The starting design is a helical minibinder of 80 residues, set against a thioredoxin domain-containing protein from Hippea.

Target sequence: MKELDSKEEFESFIQNKKPSIVVFSTHDCATCKPVKDKIASRFKDIDAANIYLDDVRELAGELSIFNVPVVCIYLEGKELYRFIRVFSLDKIEEKINRIMEFI

Starting binder: MKKTYEEAKKEIEERLKNFSEEDKEFIKEFYEFALETLKDEKLALILALSLARDGPDYKKKAPGNQPMVKEFIEYKKAQQ

Folding the sequences together gives this model.
């Protein structure tokens, strides 16, 4: 899974005309690694990346992300879906498939 | 693309038949809000179709993973 190291890399990553998945995490988040691994395993054909918000604190504030993990789906620079707390990979896949119907 | 937009609008209309009139109006207004905010009919249709596919229980599901629904609710409150 790609690691985004700055706000600028994040902003560039999400501009694709195909759906992208971003996992928001922190370095001390024990539950974040299983989420990253599950996303990478389930969505091998989708551009997916991780960003450590403890390295980019201004982005956490801008996105109003105060607890991790959070998984978001982006298309053409716009956040379409956000999954927090307990979430289902099946529901994430459902939203990806919805987007894919249009592209 | 044109055919895909027409198919999405048709599916939304069909699925909304199972919704109350109040909920049909909410989703119609949400679509217009999304279209104006995003300036992209494709993105607005994706989000509106997602609500229609959630079914009549969409208000319990959508705010949890669709931030624009939450923003729309706040927008309507601010109009007062």
């Amino acid at each position: 899974m790609k690691e985004l190291d700055s706000k600028e890399e994040f902003e560039s990553f999400i501009q694709n005309k195909k759906p992208s998945i971003v996992v928001f995490s922190t370095h001390d988040c024990a539950t974040c690694k299983p989420v990253k691994d599950k996303i990478a395993s389930r969505f091998k054909d989708i551009d997916a990346a991780n960003i450590y918000l403890d390295d980019v604190r201004e982005l956490a504030g801008e996105l109003s992300i105060f607890n991790v993990p959070v998984v978001c789906i982006y298309l053409e620079g716009k956040e379409l879906y956000r999954f927090i707390r307990v979430f289902s990979l099946d529901k994430i896949e459902e939203k990806i498939n919805r987007i894919m119907e249009f592209i | 693309m044109k055919k895909t937009y027409e198919e999405a609008k048709k599916e939304i209309e069909e699925r909304l038949k199972n919704f109350s009139e109040e909920d049909k109006e909410f989703i119609k207004e949400f679509y217009e809000f999304a279209l104006e905010t995003l300036k992209d009919e494709k993105l607005a249709l994706i989000l509106a179709l997602s609500l229609a596919r959630d079914g009549p229980d969409y208000k319990k599901k959508a705010p949890g993973n669709q931030p624009m629904v939450k923003e729309f609710i706040e927008y309507k409150k601010a109009q007062q």

The binder's third helix lies across a site formed by the target's last helix and neighboring strands. Along it, binder L43 and L47 meet the strand residues around target L80, while L45, I46 and L49 gather around target F102. Binder K42, S50, R53 and D54 add polar contacts, and farther along the chain N65 makes a backbone hydrogen bond with target R82. All structures and binding outcomes here are computed, with no affinity measurements behind them.

## Variant 1: L47T

Versus the running best, still the starting design, the L47T variant is predicted to be the weaker binder. In helix 3, leucine rests against target L80 and Y81. Threonine only grazes L80, and binder L43 loses its own contact with that residue. A shorter, partly polar side chain seems to cover this patch poorly.

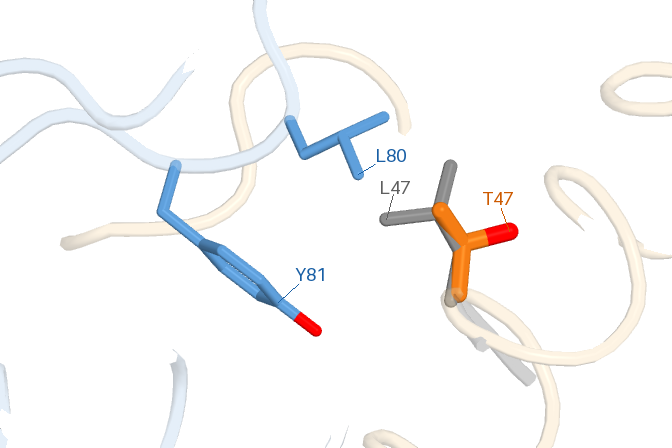
L47T beside target L80 and Y81, with the old side chain in gray, the new one in orange and target residues in blue. Dashes in these pictures mark polar contacts in a single prediction; the discussion ignores those that don't recur across predictions.

## Variant 2: I46N

With I46N in place, the binder is predicted to fall far below the running best. Isoleucine in helix 3 sits against I99 and F102 of the target's last helix. With asparagine, the complex has no reliable modelled arrangement, so there are no new contacts to read. Presumably an amide is costly to bury among nonpolar groups that offer it no hydrogen bonds.

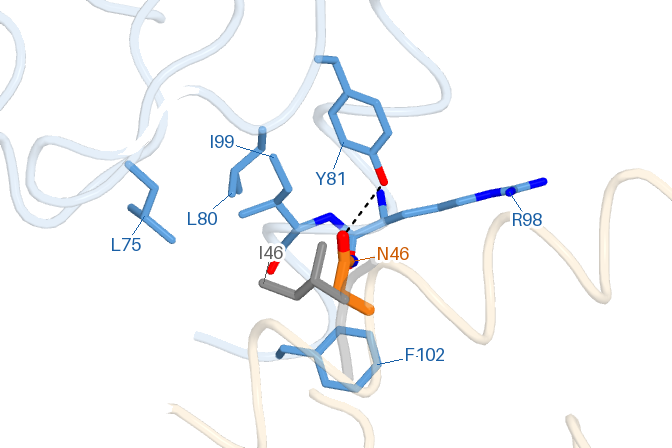
I46N with target L75, L80, Y81, R98, I99 and F102.

## Variant 3: M1W

The computed effect of M1W on binding is unfavorable. Neither methionine nor tryptophan keeps a consistent hold on the target from this position at the start of the binder chain, so the contacts do not explain the result.

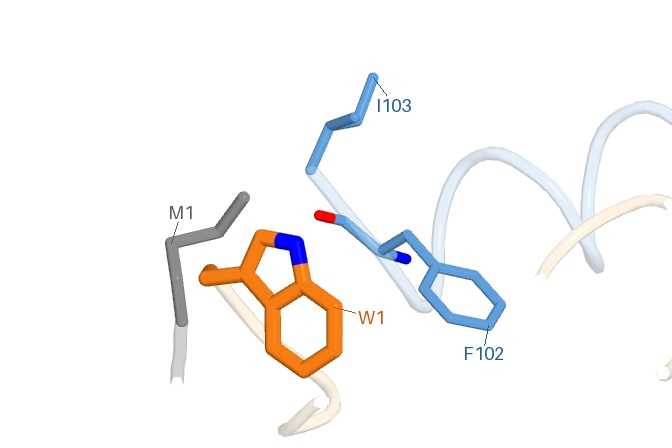
M1W near target F102 and I103, with the old binder superimposed on the new pose.

## Variant 4: L45R

Against the running best, L45R is expected to give a much weaker binder. Leucine in helix 3 leans on target F102, whereas arginine hydrogen-bonds to that residue's backbone. Binder A8 and K42 also lose touch with F102. The new bond appears to be poor compensation for disturbing the snug enclosure around the aromatic residue.

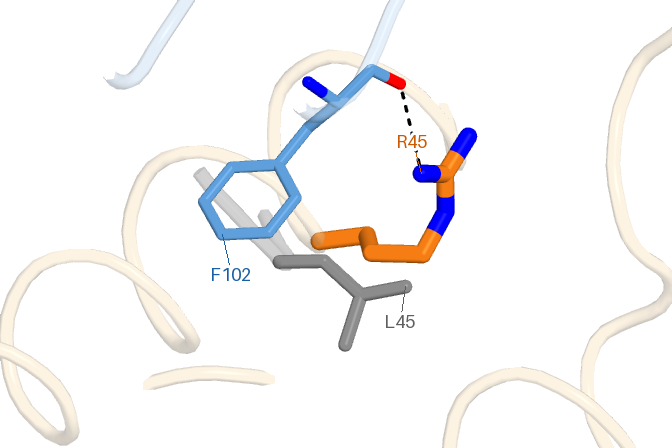
L45R beside target F102.

## Variant 5: L47D

Carrying L47D, the binder is expected to underperform the running best by a wide margin. Leucine's contacts with target L80 and Y81 give way to a complex that cannot be placed with confidence. Read alongside threonine, this suggests that position 47 needs nonpolar bulk, and that a charge suits it even less than a hydroxyl.

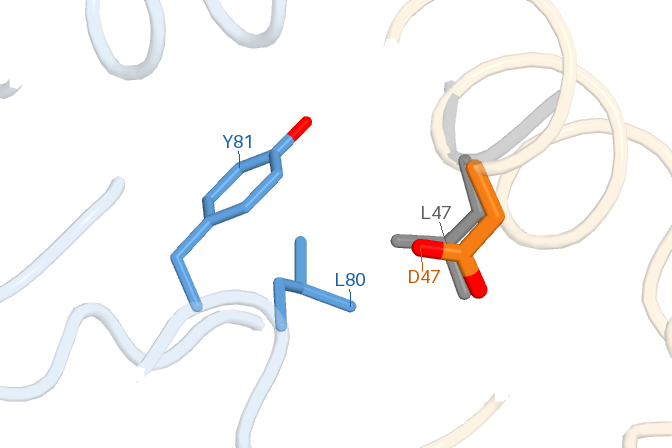
L47D with target L80 and Y81.

## Variant 6: L45W

The predicted effect of L45W on binding is unfavorable. Tryptophan lies against target F102 just as leucine does, so the contacts show no obvious cause. It fares less badly than arginine, consistent with a nonpolar site, but its large, rigid ring may fit the space less well than leucine.

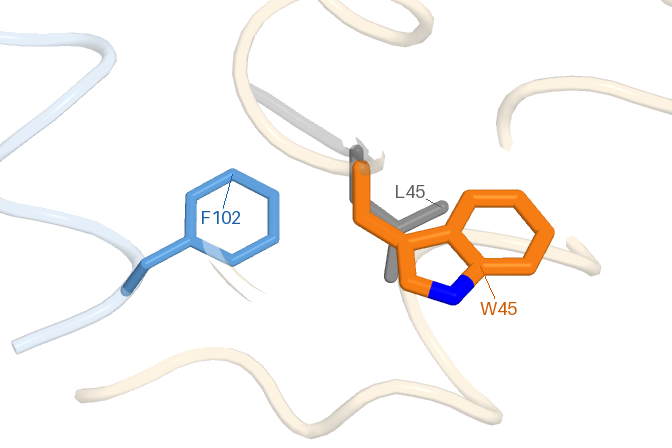
L45W beside target F102.

## Variant 7: S50D

Versus the running best, the S50D variant is modelled as the stronger binder. Serine in helix 3 hydrogen-bonds to target Y81 and K95. Aspartate keeps the Y81 bond, forms salt bridges with both K95 and R98, and fits closely against all three. A short acidic side chain plausibly suits this spot because it reaches two positive charges while still accepting the tyrosine's hydrogen bond. S50D is carried forward.

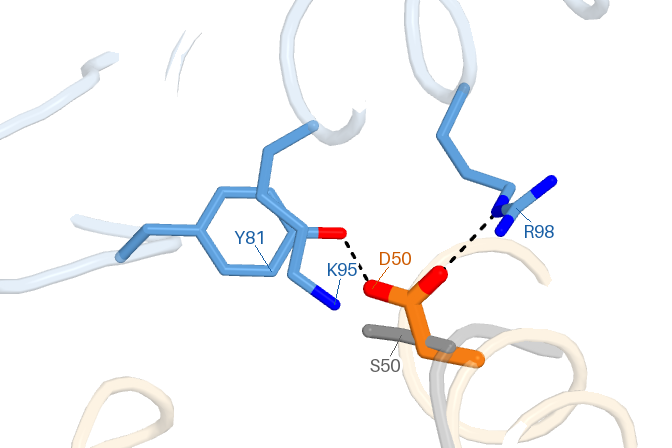
S50D among target Y81, K95 and R98.

## Variant 8: D50E

With D50E in place, the binder is predicted to do far worse than the running best, which now carries D50. Glutamate makes the same kinds of contact with target Y81, K95 and R98, salt bridges included, but binder L45 loses touch with target F102. Charge alone is evidently not enough. The extra methylene may force helix 3 to shift, at the expense of packing elsewhere.

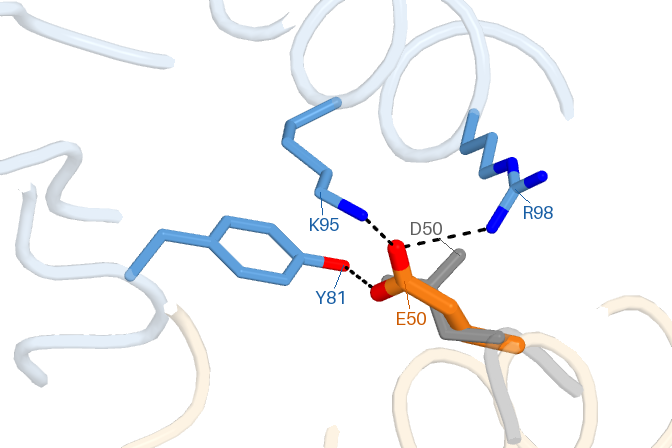
D50E among target Y81, K95 and R98.

## Variant 9: L45V

The modelled effect of L45V on binding is unfavorable. Valine still touches target F102, so no lost partner accounts for the decline. It is shorter than leucine, and its branch next to the backbone is less comfortable in a helix; either could matter.

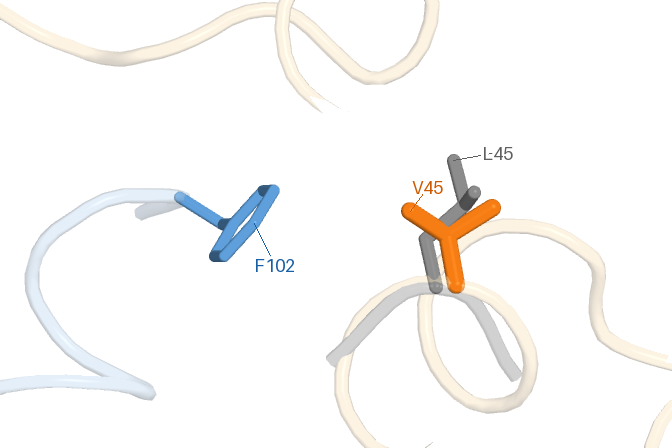
L45V beside target F102.

## Variant 10: R15Y

Compared with the running best, the R15Y variant is predicted to bind more strongly. Position 15 lies in the binder's first helix, and neither arginine nor tyrosine contacts the target consistently. The only difference at the interface is that binder L43 lets go of target L80, which does not explain a gain. An effect on the binder's own fold is possible but unproven. R15Y is carried forward alongside S50D.

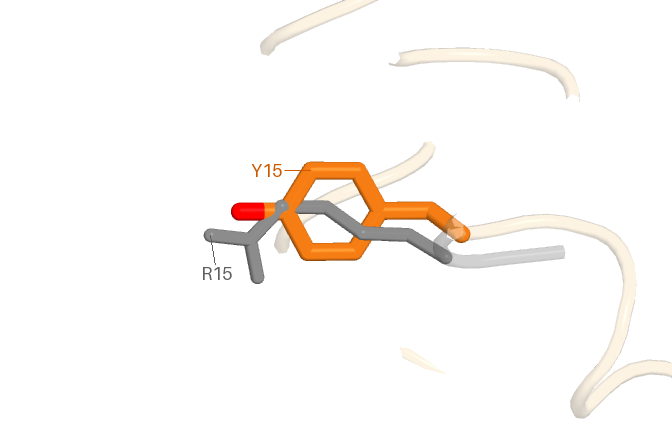
R15Y, with no target residue close enough to be drawn.

## Variant 11: L45V with Y15 present

With L45V made on this new background, the binder is predicted to underperform the running best. Valine again keeps leucine's contact with target F102. The repeated result strengthens the inference that position 45 depends on side-chain shape as well as nonpolar character.

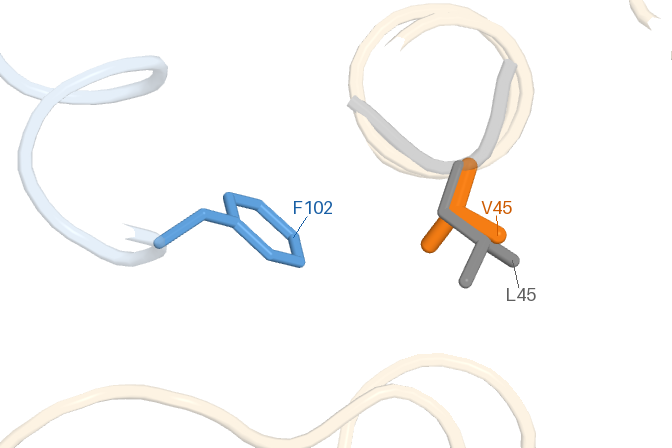
L45V beside target F102, in the binder carrying Y15.

## Variant 12: N65Y

The computed effect of N65Y on binding is roughly neutral. Asparagine, in helix 4, touches target F83 and makes a backbone-to-backbone hydrogen bond with R82. Tyrosine keeps both and also reaches target Y81 and K95, while binder Q66 gains a hydrogen bond to the L80 backbone. However, binder Q66 and P67 lose their packing with Y81, and D50 its packing with R98. Gains and losses appear to cancel, and N65 stays.

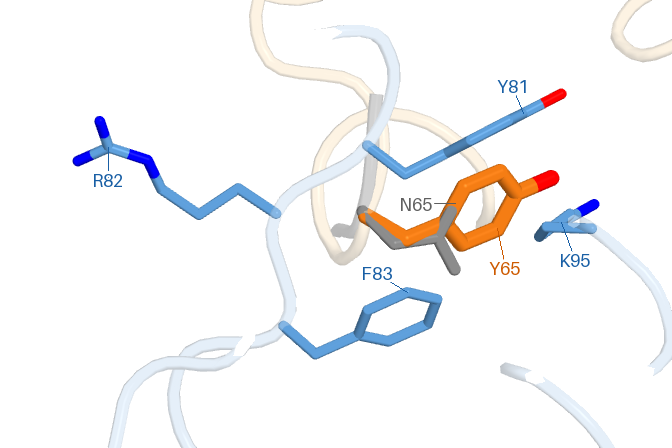
N65Y with target Y81, R82, F83 and K95.

## Variant 13: K3Y

Versus the running best, the K3Y variant is predicted to be the weaker binder. In the running best, the binder's opening loop reaches the end of the target's last helix. There K3 lies against E101 and F102, holding E101 by both a backbone hydrogen bond and a salt bridge. Tyrosine preserves all but the salt bridge. Binder M1 picks up target F102, while K2 loses target I103. The missing charge pair is a likely cause, though the loop's rearrangement may contribute.

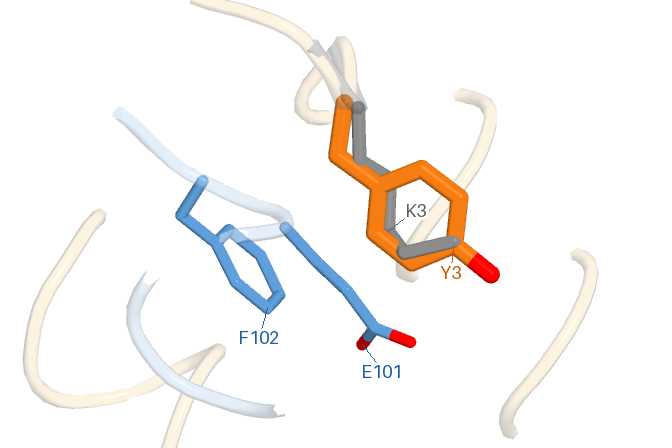
K3Y beside target E101 and F102.

## Variant 14: R53K

With R53K in place, the binder is expected to trail the running best. Arginine in helix 3 rests against target R98, despite their shared charge, and forms a salt bridge with E101. Lysine stays beside R98 but loses the bridge, and a new contact between binder L49 and R98 does not make up the difference. Arginine's longer reach and broad charged tip probably let it engage E101, offsetting the repulsion.

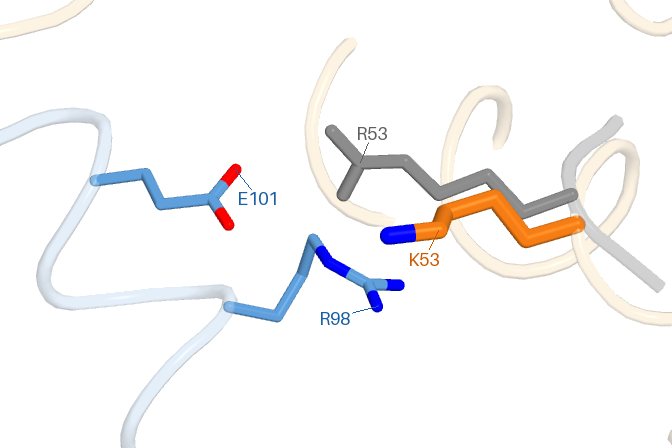
R53K with target R98 and E101.

## Variant 15: I46L

The predicted effect of I46L on binding is strongly unfavorable. Leucine still meets target I99 and F102, but its neighbors suffer: binder L45 loses target F102, and L47 loses target L80. The two side chains have the same atoms and differ in where they branch, so isoleucine's shape seems to help seat helix 3. Asparagine, which also fared very poorly here, branches at the same point as leucine.

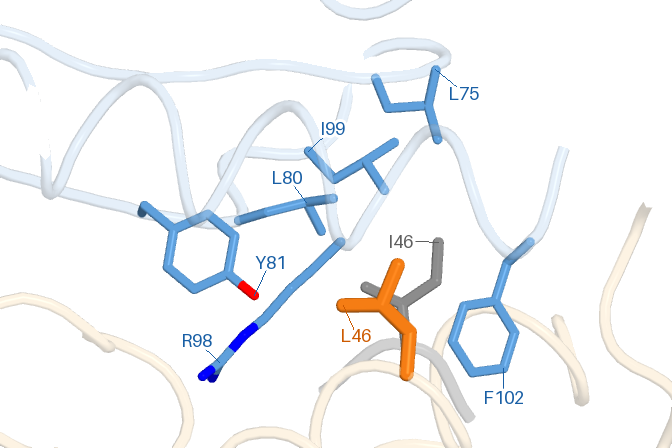
I46L with target L75, L80, Y81, R98, I99 and F102.

## Variant 16: D50S

Relative to the running best, the D50S variant is expected to bind more weakly. Restoring serine leaves hydrogen bonds to target Y81 and K95, but removes the close packing and the salt bridges with K95 and R98. It also relieves a like-charge approach to target E94, apparently too small a benefit to compensate. Aspartate's predicted advantage over serine thus holds with Y15 present, and D50 stays.

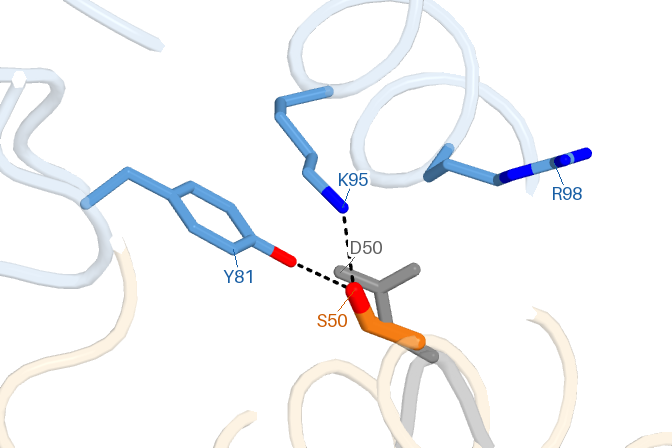
D50S among target Y81, K95 and R98.

## What the predictions favor

The best design overall is S50D+R15Y. It is predicted to bind far better than the starting design, and its interface is modelled with confidence.

Final binder: MKKTYEEAKKEIEEYLKNFSEEDKEFIKEFYEFALETLKDEKLALILALDLARDGPDYKKKAPGNQPMVKEFIEYKKAQQ

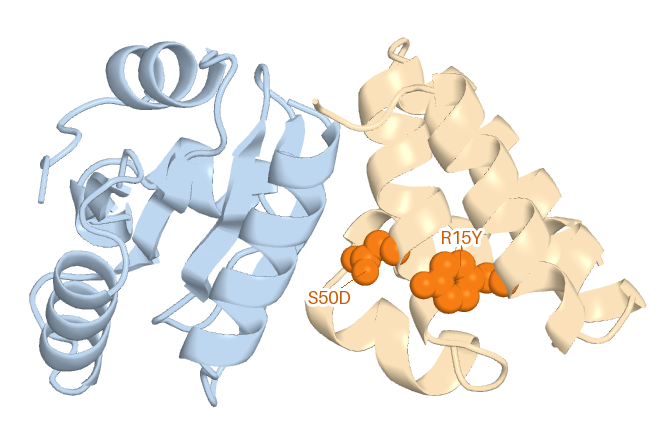
The whole final complex, with the target in pale blue, the binder in pale orange and the changed side chains, Y15 and D50, as orange spheres.

The predictions favor a closely fitted nonpolar face on binder helix 3: leucine at 45 against target F102, isoleucine at 46 against I99 and F102, and leucine at 47 against L80 and Y81. Polar or charged replacements are disfavored at all three, as are the nonpolar alternatives tried at 45 and 46.

Beside that face, they favor charges with the right reach. Binder position 50 does best with aspartate, which engages target Y81, K95 and R98, while target E101 is best served by arginine at 53 and lysine at 3. Position 65 accepts asparagine or tyrosine, both keeping the backbone bond to target R82. Tyrosine is preferred to arginine at 15, and methionine to tryptophan at 1, for reasons the contacts leave open.

Above all, the models caution against treating similar side chains as interchangeable on this target: I46L, D50E and R53K all look conservative, and each is predicted to weaken binding.